# Mutating a minibinder against a Qipengyuania heme oxygenase

The target was the biliverdin-producing heme oxygenase from Qipengyuania, or possibly one domain of it.

Target sequence: MGELVVDDEAAYAEFLQIQWHARVGVENWLQERQVEAMPPHQTDLIARDLAALRCALPDNPPAFAPSAGADPMGTVWVLAGSSLGNRSLLKRLKKTGTALPTAFLSDPRMVQFWQDLRPALERPHSMPDDQAVLMAAQATFAHFQQVAMNTRVIEPA

Starting minibinder: NDDDDDDDELERQSRKTAILAYLAGYAIYNGLFSEVIEAVEKMSNDEVLELVSDGLDPIEQKVYESIENGDDDDDDVDDDFQSLVDSILS

Predicted structure:
């Protein structure tokens, strides 16, 4: 059901590979768009964690190319907002007593960025009422979903 | 009159976006991202509003407090977060 708790190093490495594989294209796109409120880059932290797990980085991360009308603030919002759930995962992992590398999950820069960004967004209904912002957010979720599906984050039966 | 329907749908999409942004990493970690997306898409506007005000906002506040306290493990953020996900998928 929805209670799968990944207990081993392999499943955590797969999670990190999904994050890195999806975020490379997203971070590149945000850089190309020269966004005013640029979120911290996290792909180097993920790569560091994967190296500590002795895992290779996936080859050829897919490009992120949302429709021309997409406003990158929606993508910024998704990345920054996801940091809160990552903090919850960090706490879960620490309670298991597992000594895993968590530079990505523990990155305080993205949570601070979200705190600084949130007043400008007000509440989600203020900012995402702009269809261009929603378009970018939706494209970002679809990008992560496709990468996760292609990586197959499920155990064999 | 008919313009209200469009504003309601955009507001609902905005709130669903907020929910998904917050849950994305956790859902991916647990292999549940497609399931969470589908469940959130089916939520009524009332369910979305309640989830944000009663679920996500309190958890967000606890995360900020945890960071200010040096990530002490005395809080129950991960338990609250798990309960939220269970509620969405139930």
């Amino acid at each position: 059901m929805g209670e799968l708790v990944v207990d081993d190093e392999a499943a955590y490495a797969e999670f990190l590979q999904i994050q890195w594989h999806a975020r490379v294209g997203v971070e590149n796109w945000l850089q190309e768009r020269q966004v005013e409120a640029m979120p911290p880059h996290q792909t180097d932290l993920i790569a560091r964690d994967l190296a500590a797990l002795r895992c290779a980085l996936p080859d050829n991360p897919p490009a992120f190319a949302p429709s021309a009308g997409a406003d990158p603030m929606g993508t910024v919002w998704v990345l920054a907002g996801s940091s809160l759930g990552n903090r919850s995962l960090l706490k879960r992992l620490k309670k298991t007593g597992t000594a895993l590398p968590t530079a990505f999950l523990s990155d305080p820069r993205m949570v601070q960025f979200w705190q600084d960004l949130r007043p400008a967004l007000e509440r989600p209904h203020s900012m995402p009422d702009d269809q261009a912002v929603l378009m970018a957010a939706q494209a970002t979720f679809a990008h992560f979903q496709q990468v996760a599906m292609n990586t197959r984050v499920i155990e064999p039966a | 009159n008919d313009d209200d329907d469009d504003d309601d749908e955009l507001e609902r999409q905005s709130r669903k976006t907020a929910i998904l942004a917050y849950l994305a990493g956790y859902a991916i970690y647990n292999g549940l991202f497609s399931e969470v997306i589908e469940a959130v898409e089916k939520m009524s506007n009332d369910e979305v509003l309640e989830l944000v005000s009663d679920g996500l906002d309190p958890i967000e506040q606890k995360v900020y407090e945890s960071i200010e306290n040096g990530d002490d493990d005395d809080d129950d953020v991960d338990d609250d977060f798990q309960s939220l996900v269970d509620s969405i998928l139930s």

Every structure here was predicted, and every change in binding was computed from those models rather than measured.

## Trial 1: A24L

Binder Ala24, in helix 1, had no steady contact with the target. The calculation favored leucine there. Leu24 packed against target Ser82 and Phe144, so the larger nonpolar side chain probably filled space that alanine could not reach. A24L was carried forward, and this design became the template for the next trial.

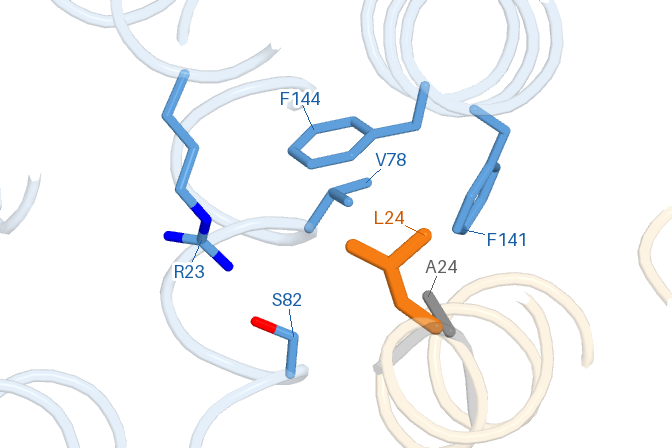
A24L near target Ser82, Phe141 and Phe144, with the old side chain in gray, the new one in orange and target residues in blue. Throughout, dashed lines are the polar contacts of just the one model drawn; the discussion ignores those that don't recur across predictions.

## Trial 2: L20I

One turn earlier, binder Leu20 rested on target Phe141. Isoleucine was neither favored nor disfavored, and the template kept leucine. Ile20 met the same ring, which suggested that either branched hydrocarbon could cover it.

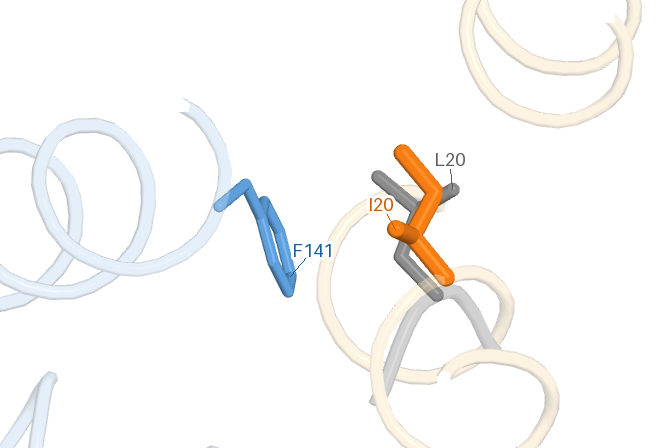
L20I beside target Phe141.

## Trial 3: A18D

Binder Ala18, also in helix 1, only grazed target Trp77. The change to aspartate was favored by the calculation. Asp18 both packed against Trp77 and hydrogen-bonded to it. A tryptophan's ring NH is a natural donor for a carboxylate, and that pairing may explain the gain. A18D joined A24L in the template.

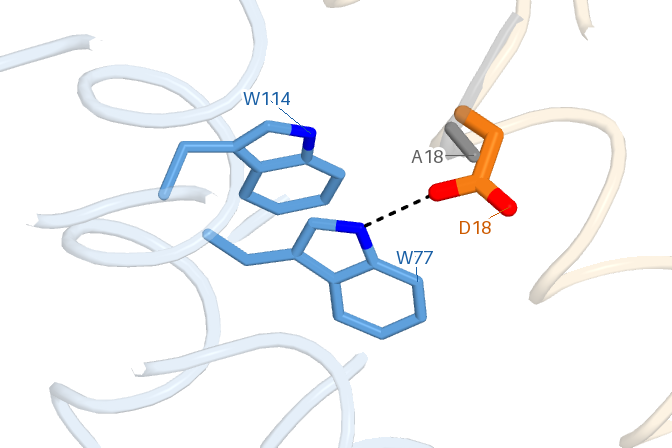
A18D with target Trp77 and Trp114.

## Trial 4: Y29A

Binder Tyr29, in helix 1, spread across target Ala11, Tyr12, Phe15, Leu89 and Arg92. Cutting it back to alanine left the calculation indifferent, and tyrosine stayed. Ala29 retained only Phe15 and Leu89, while binder Asp78 gained a salt bridge to target Arg92. That may have offset the lost packing, but the contacts did not clearly explain the tolerance.

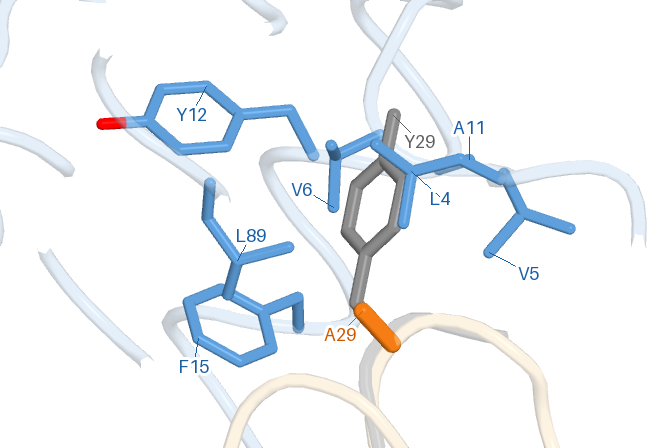
Y29A among target Ala11, Tyr12, Phe15 and Leu89.

## Trial 5: Y26F

Binder Tyr26, in helix 1, was hydrogen-bonded to target Arg92. The calculation showed no real preference for phenylalanine, so the template was unchanged. Phe26 packed on Arg92 instead, and binder Gln82 picked up a hydrogen bond to that arginine. The tyrosine hydroxyl appeared replaceable.

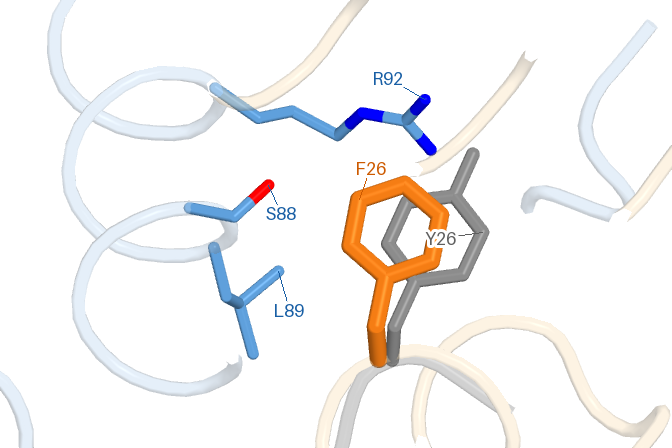
Y26F next to target Ser88, Leu89 and Arg92.

## Trial 6: E60P

Binder Glu60, in helix 3, packed against target Leu84 and Arg118, hydrogen-bonded to Trp114 and formed a salt bridge with Arg118. Proline was strongly disfavored by the calculation and was dropped. The complex could not be modelled with confidence, so there were no new contacts to interpret. Losing the carboxylate was a plausible cause, though proline might also have strained the backbone.

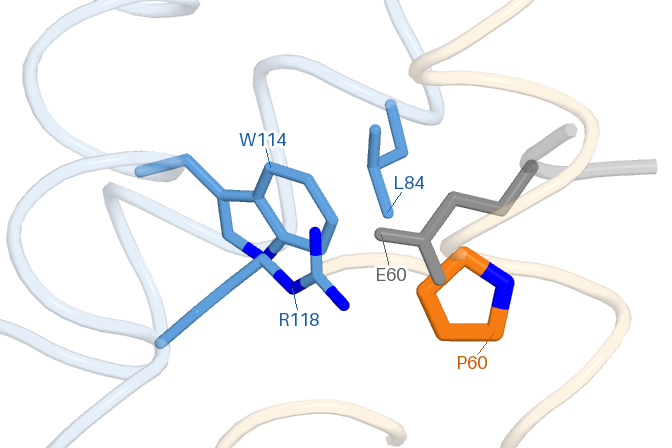
E60P with target Leu84, Trp114 and Arg118.

## Trial 7: Y22F

Binder Tyr22, in helix 1, lay against target Leu84 and Trp114. Removing its hydroxyl made little difference to the calculation, and the mutation was not kept. Phe22 held both contacts and added packing on target Gly81 and a backbone hydrogen bond with Gly85. The ring seemed to do most of the work in this template.

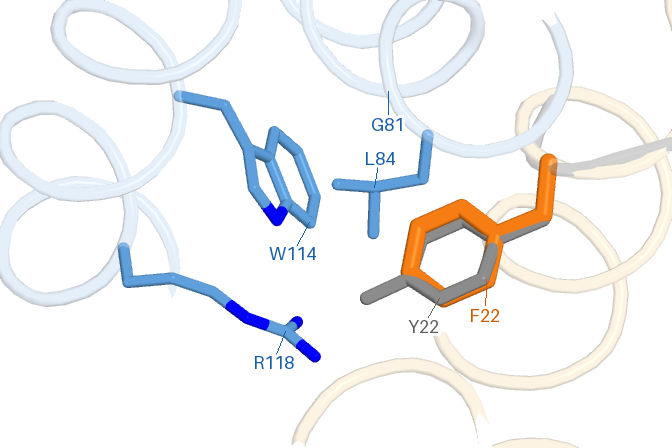
Y22F near target Gly81, Leu84, Trp114 and Arg118.

## Trial 8: D6E

Binder Asp6, in the acidic N-terminal loop, touched target Met127. Glutamate was neither favored nor disfavored, leaving the template as it was. Glu6 had no lasting target contact, so the contact with Met127 had probably contributed little.

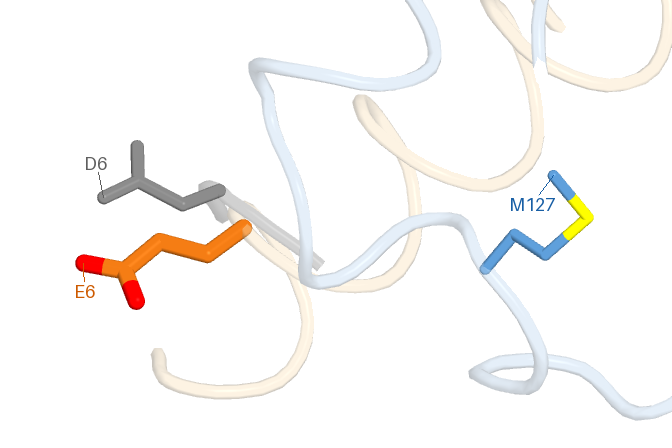
D6E near target Met127.

## Trial 9: E60D

This mutation shortened binder Glu60, the partner of target Leu84, Trp114 and Arg118, while preserving its charge. The calculation disfavored it, and glutamate remained. Asp60 kept the Leu84 contact, the hydrogen bond and the salt bridge, but no longer packed against Arg118. Together with the proline result, this suggested that the site needed glutamate's reach, and that charge alone was not enough.

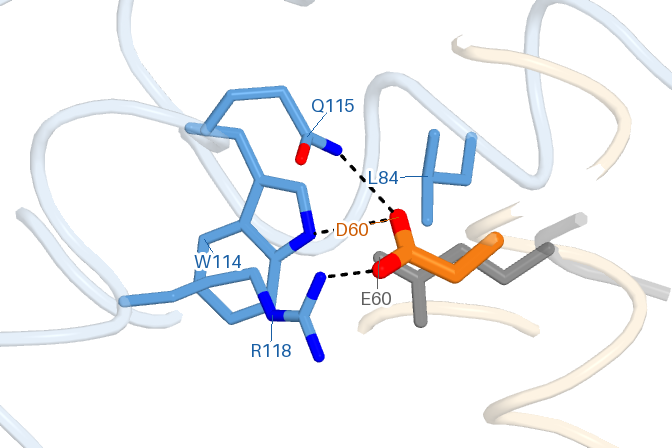
E60D with target Leu84, Trp114, Gln115 and Arg118.

## Trial 10: A21P

Binder Ala21, within helix 1, nestled against target Val78, Gly81 and Phe141. Proline there was heavily disfavored and was discarded. Pro21 still touched Val78 and Gly81 but lost Phe141, and binder Leu10, Gln13 and Ser14 lost their contacts with target Met127, Leu134 and Trp77, respectively. Proline lacks the backbone NH that a helix relies on, so it probably distorted this long binding segment.

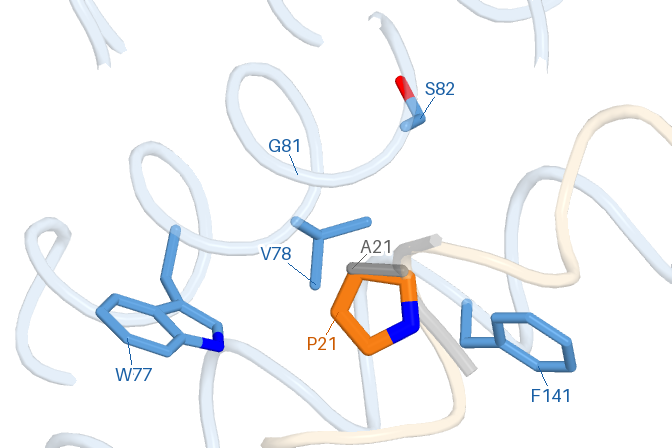
A21P among target Trp77, Val78, Gly81, Ser82 and Phe141.

## Trial 11: D6Q

Binder Asp6, the loop residue touching target Met127, was next replaced with uncharged glutamine. The calculation was indifferent, and aspartate stayed. Like glutamate, Gln6 found no steady partner. Neither the charge nor the contact at this position appeared important.

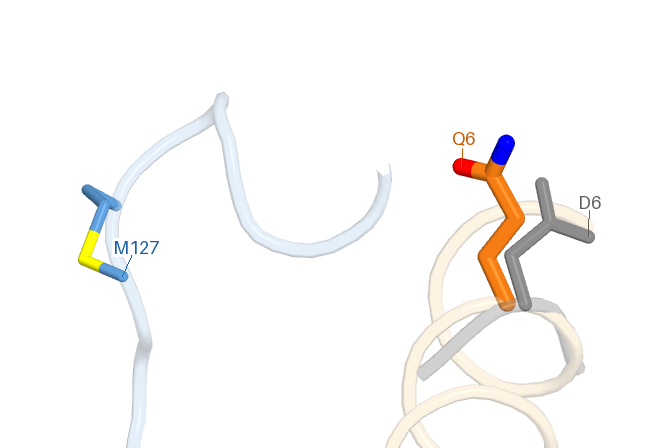
D6Q near target Met127.

## Trial 12: D74G

Binder Asp74 sat in the loop before helix 4, with no consistent target contact. Glycine came out about even in the calculation and was not adopted. Gly74 made no steady contact either, so the side chain had probably offered little to the interface.

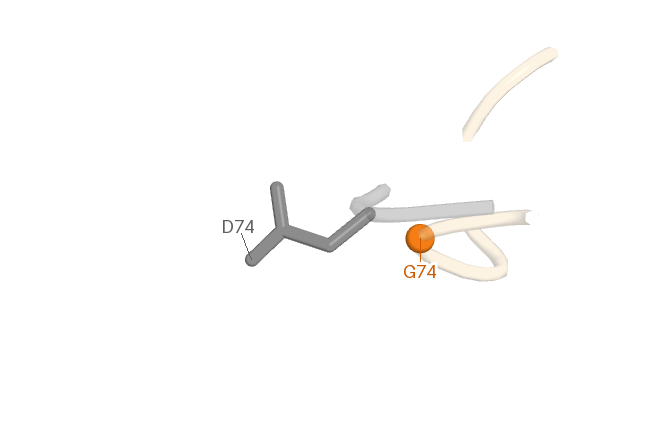
D74G, with no target residue close enough to be drawn.

## Trial 13: Q82K

Binder Gln82, in helix 4, had no steady partner in this template. The calculation neither favored nor disfavored lysine, and glutamine was retained. Lys82 also stayed free of the target, perhaps explaining why a positive charge was tolerated in the vicinity of target Arg92.

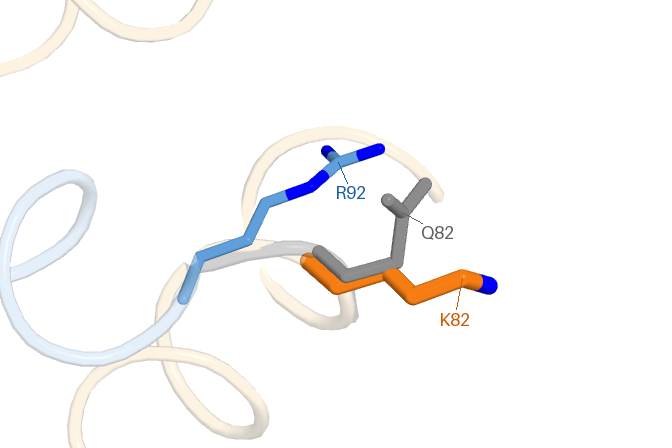
Q82K and target Arg92.

## Trial 14: F81M

Binder Phe81, in helix 4, packed on target Gly85 and Ser88. Methionine was favored by the calculation. Met81 kept Ser88 and traded Gly85 for Leu89. Meanwhile, binder Tyr22 gained packing on target Gly85 and a hydrogen bond to Ser88, and binder Tyr26 gained packing on target Arg92. The slimmer, flexible side chain may have let these neighbors settle more closely. F81M entered the template alongside A24L and A18D.

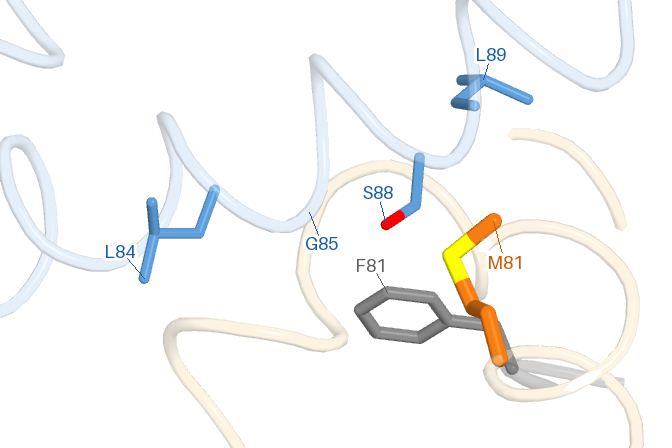
F81M against target Leu84, Gly85, Ser88 and Leu89.

## Trial 15: Y26F

In the updated template, binder Tyr26 packed on target Leu89 and Arg92 and hydrogen-bonded to Arg92. Phenylalanine again made no appreciable difference to the calculation and was not kept. Phe26 only brushed those residues, but binder Gln82 once more gained a hydrogen bond to Arg92, possibly compensating in both trials.

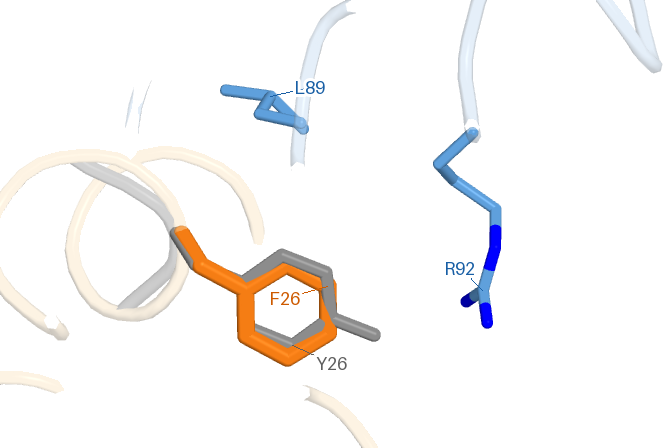
Y26F beside target Leu89 and Arg92.

## Trial 16: V77I

Binder Val77, in helix 4, touched target Ser88 and Lys91. The slightly larger isoleucine was neither favored nor disfavored, so valine remained. Ile77 packed only on Ser88, and its extra carbon apparently found nothing useful to fill.

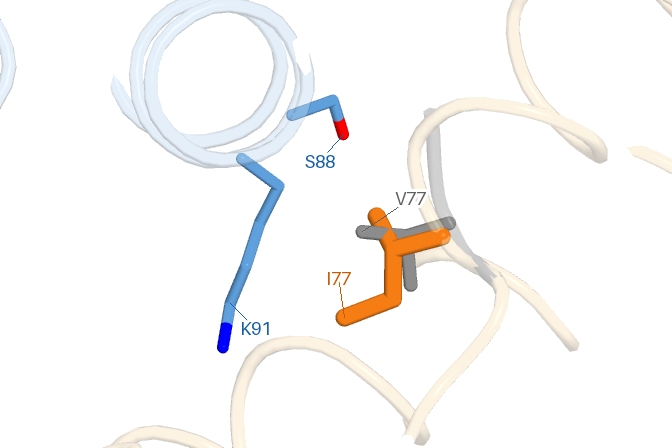
V77I next to target Ser88 and Lys91.

## Trial 17: Y29A

Binder Tyr29 now covered target Ala11, Tyr12, Phe15, Leu89 and Leu93. On this template, the calculation disfavored alanine, and tyrosine was kept. Ala29 touched only Phe15 and Gly85, and the binder shifted on the target. Binder Leu10, Gln13 and Ser14 lost contacts, while binder Thr17 gained target Asp130, Val133 and Leu134. The ring may have helped hold this pose, but because the same mutation was neutral before F81M, its value seemed to depend on its surroundings.

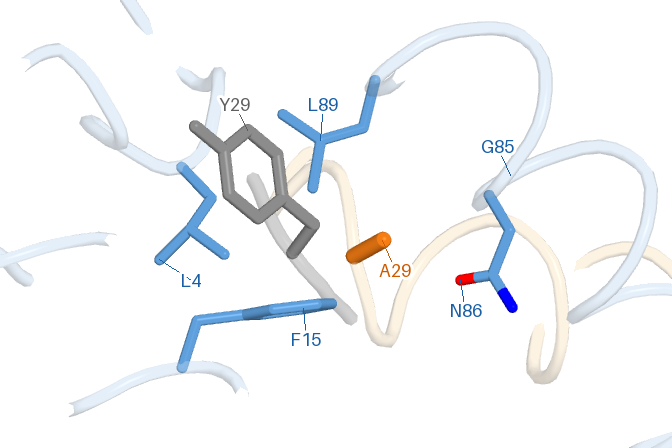
Y29A near target Phe15, Gly85, Asn86 and Leu89, with the old binder laid onto the new pose.

## The final design

The best design overall carried A18D/A24L/F81M. The calculation strongly favored it over the starting design, and its interface was predicted with confidence.

Final sequence: NDDDDDDDELERQSRKTDILAYLLGYAIYNGLFSEVIEAVEKMSNDEVLELVSDGLDPIEQKVYESIENGDDDDDDVDDDMQSLVDSILS

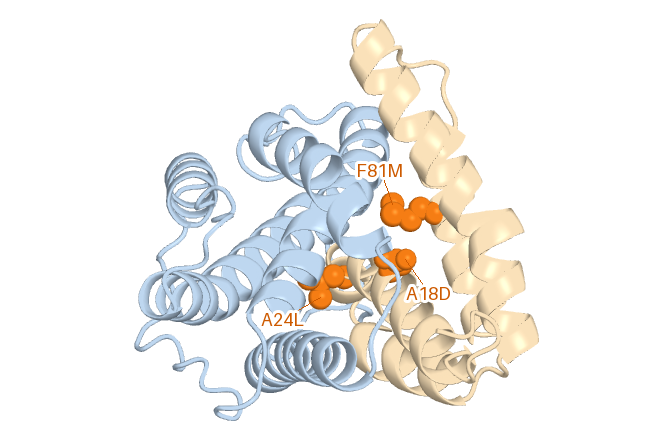
The final complex, with the target in pale blue, the binder in pale orange and the side chains that differ from the start as orange spheres.

## What this target wants from a binder

The predictions favored a largely nonpolar face on binder helix 1. Leucine at position 24 reached target Ser82 and Phe144, leucine or isoleucine at 20 covered Phe141, and alanine at 21 fitted against Val78 and Gly81. Either aromatic residue served at 22 and 26, while tyrosine was the safer choice at 29, facing target Tyr12, Phe15 and Leu89. Binder Thr17, Ile28 and Phe33 extended the modelled packing, but were not tested. In helix 4, methionine was preferred to phenylalanine at 81, against target Ser88 and Leu89.

The favored polar residues were aspartate at binder position 18, paired with target Trp77, and glutamate at 60, paired with Trp114 and Arg118. Binder Asp71, Asp75 and Asp78 also formed modelled salt bridges with the patch of target Lys91, Lys94 and Lys95, although no trial tested their worth.

The predictions argued against proline at binder positions 21 and 60, shortening Glu60, and removing the Tyr29 ring once Met81 was present. The mutations tried at binder positions 6, 74, 77 and 82 left predicted binding about the same.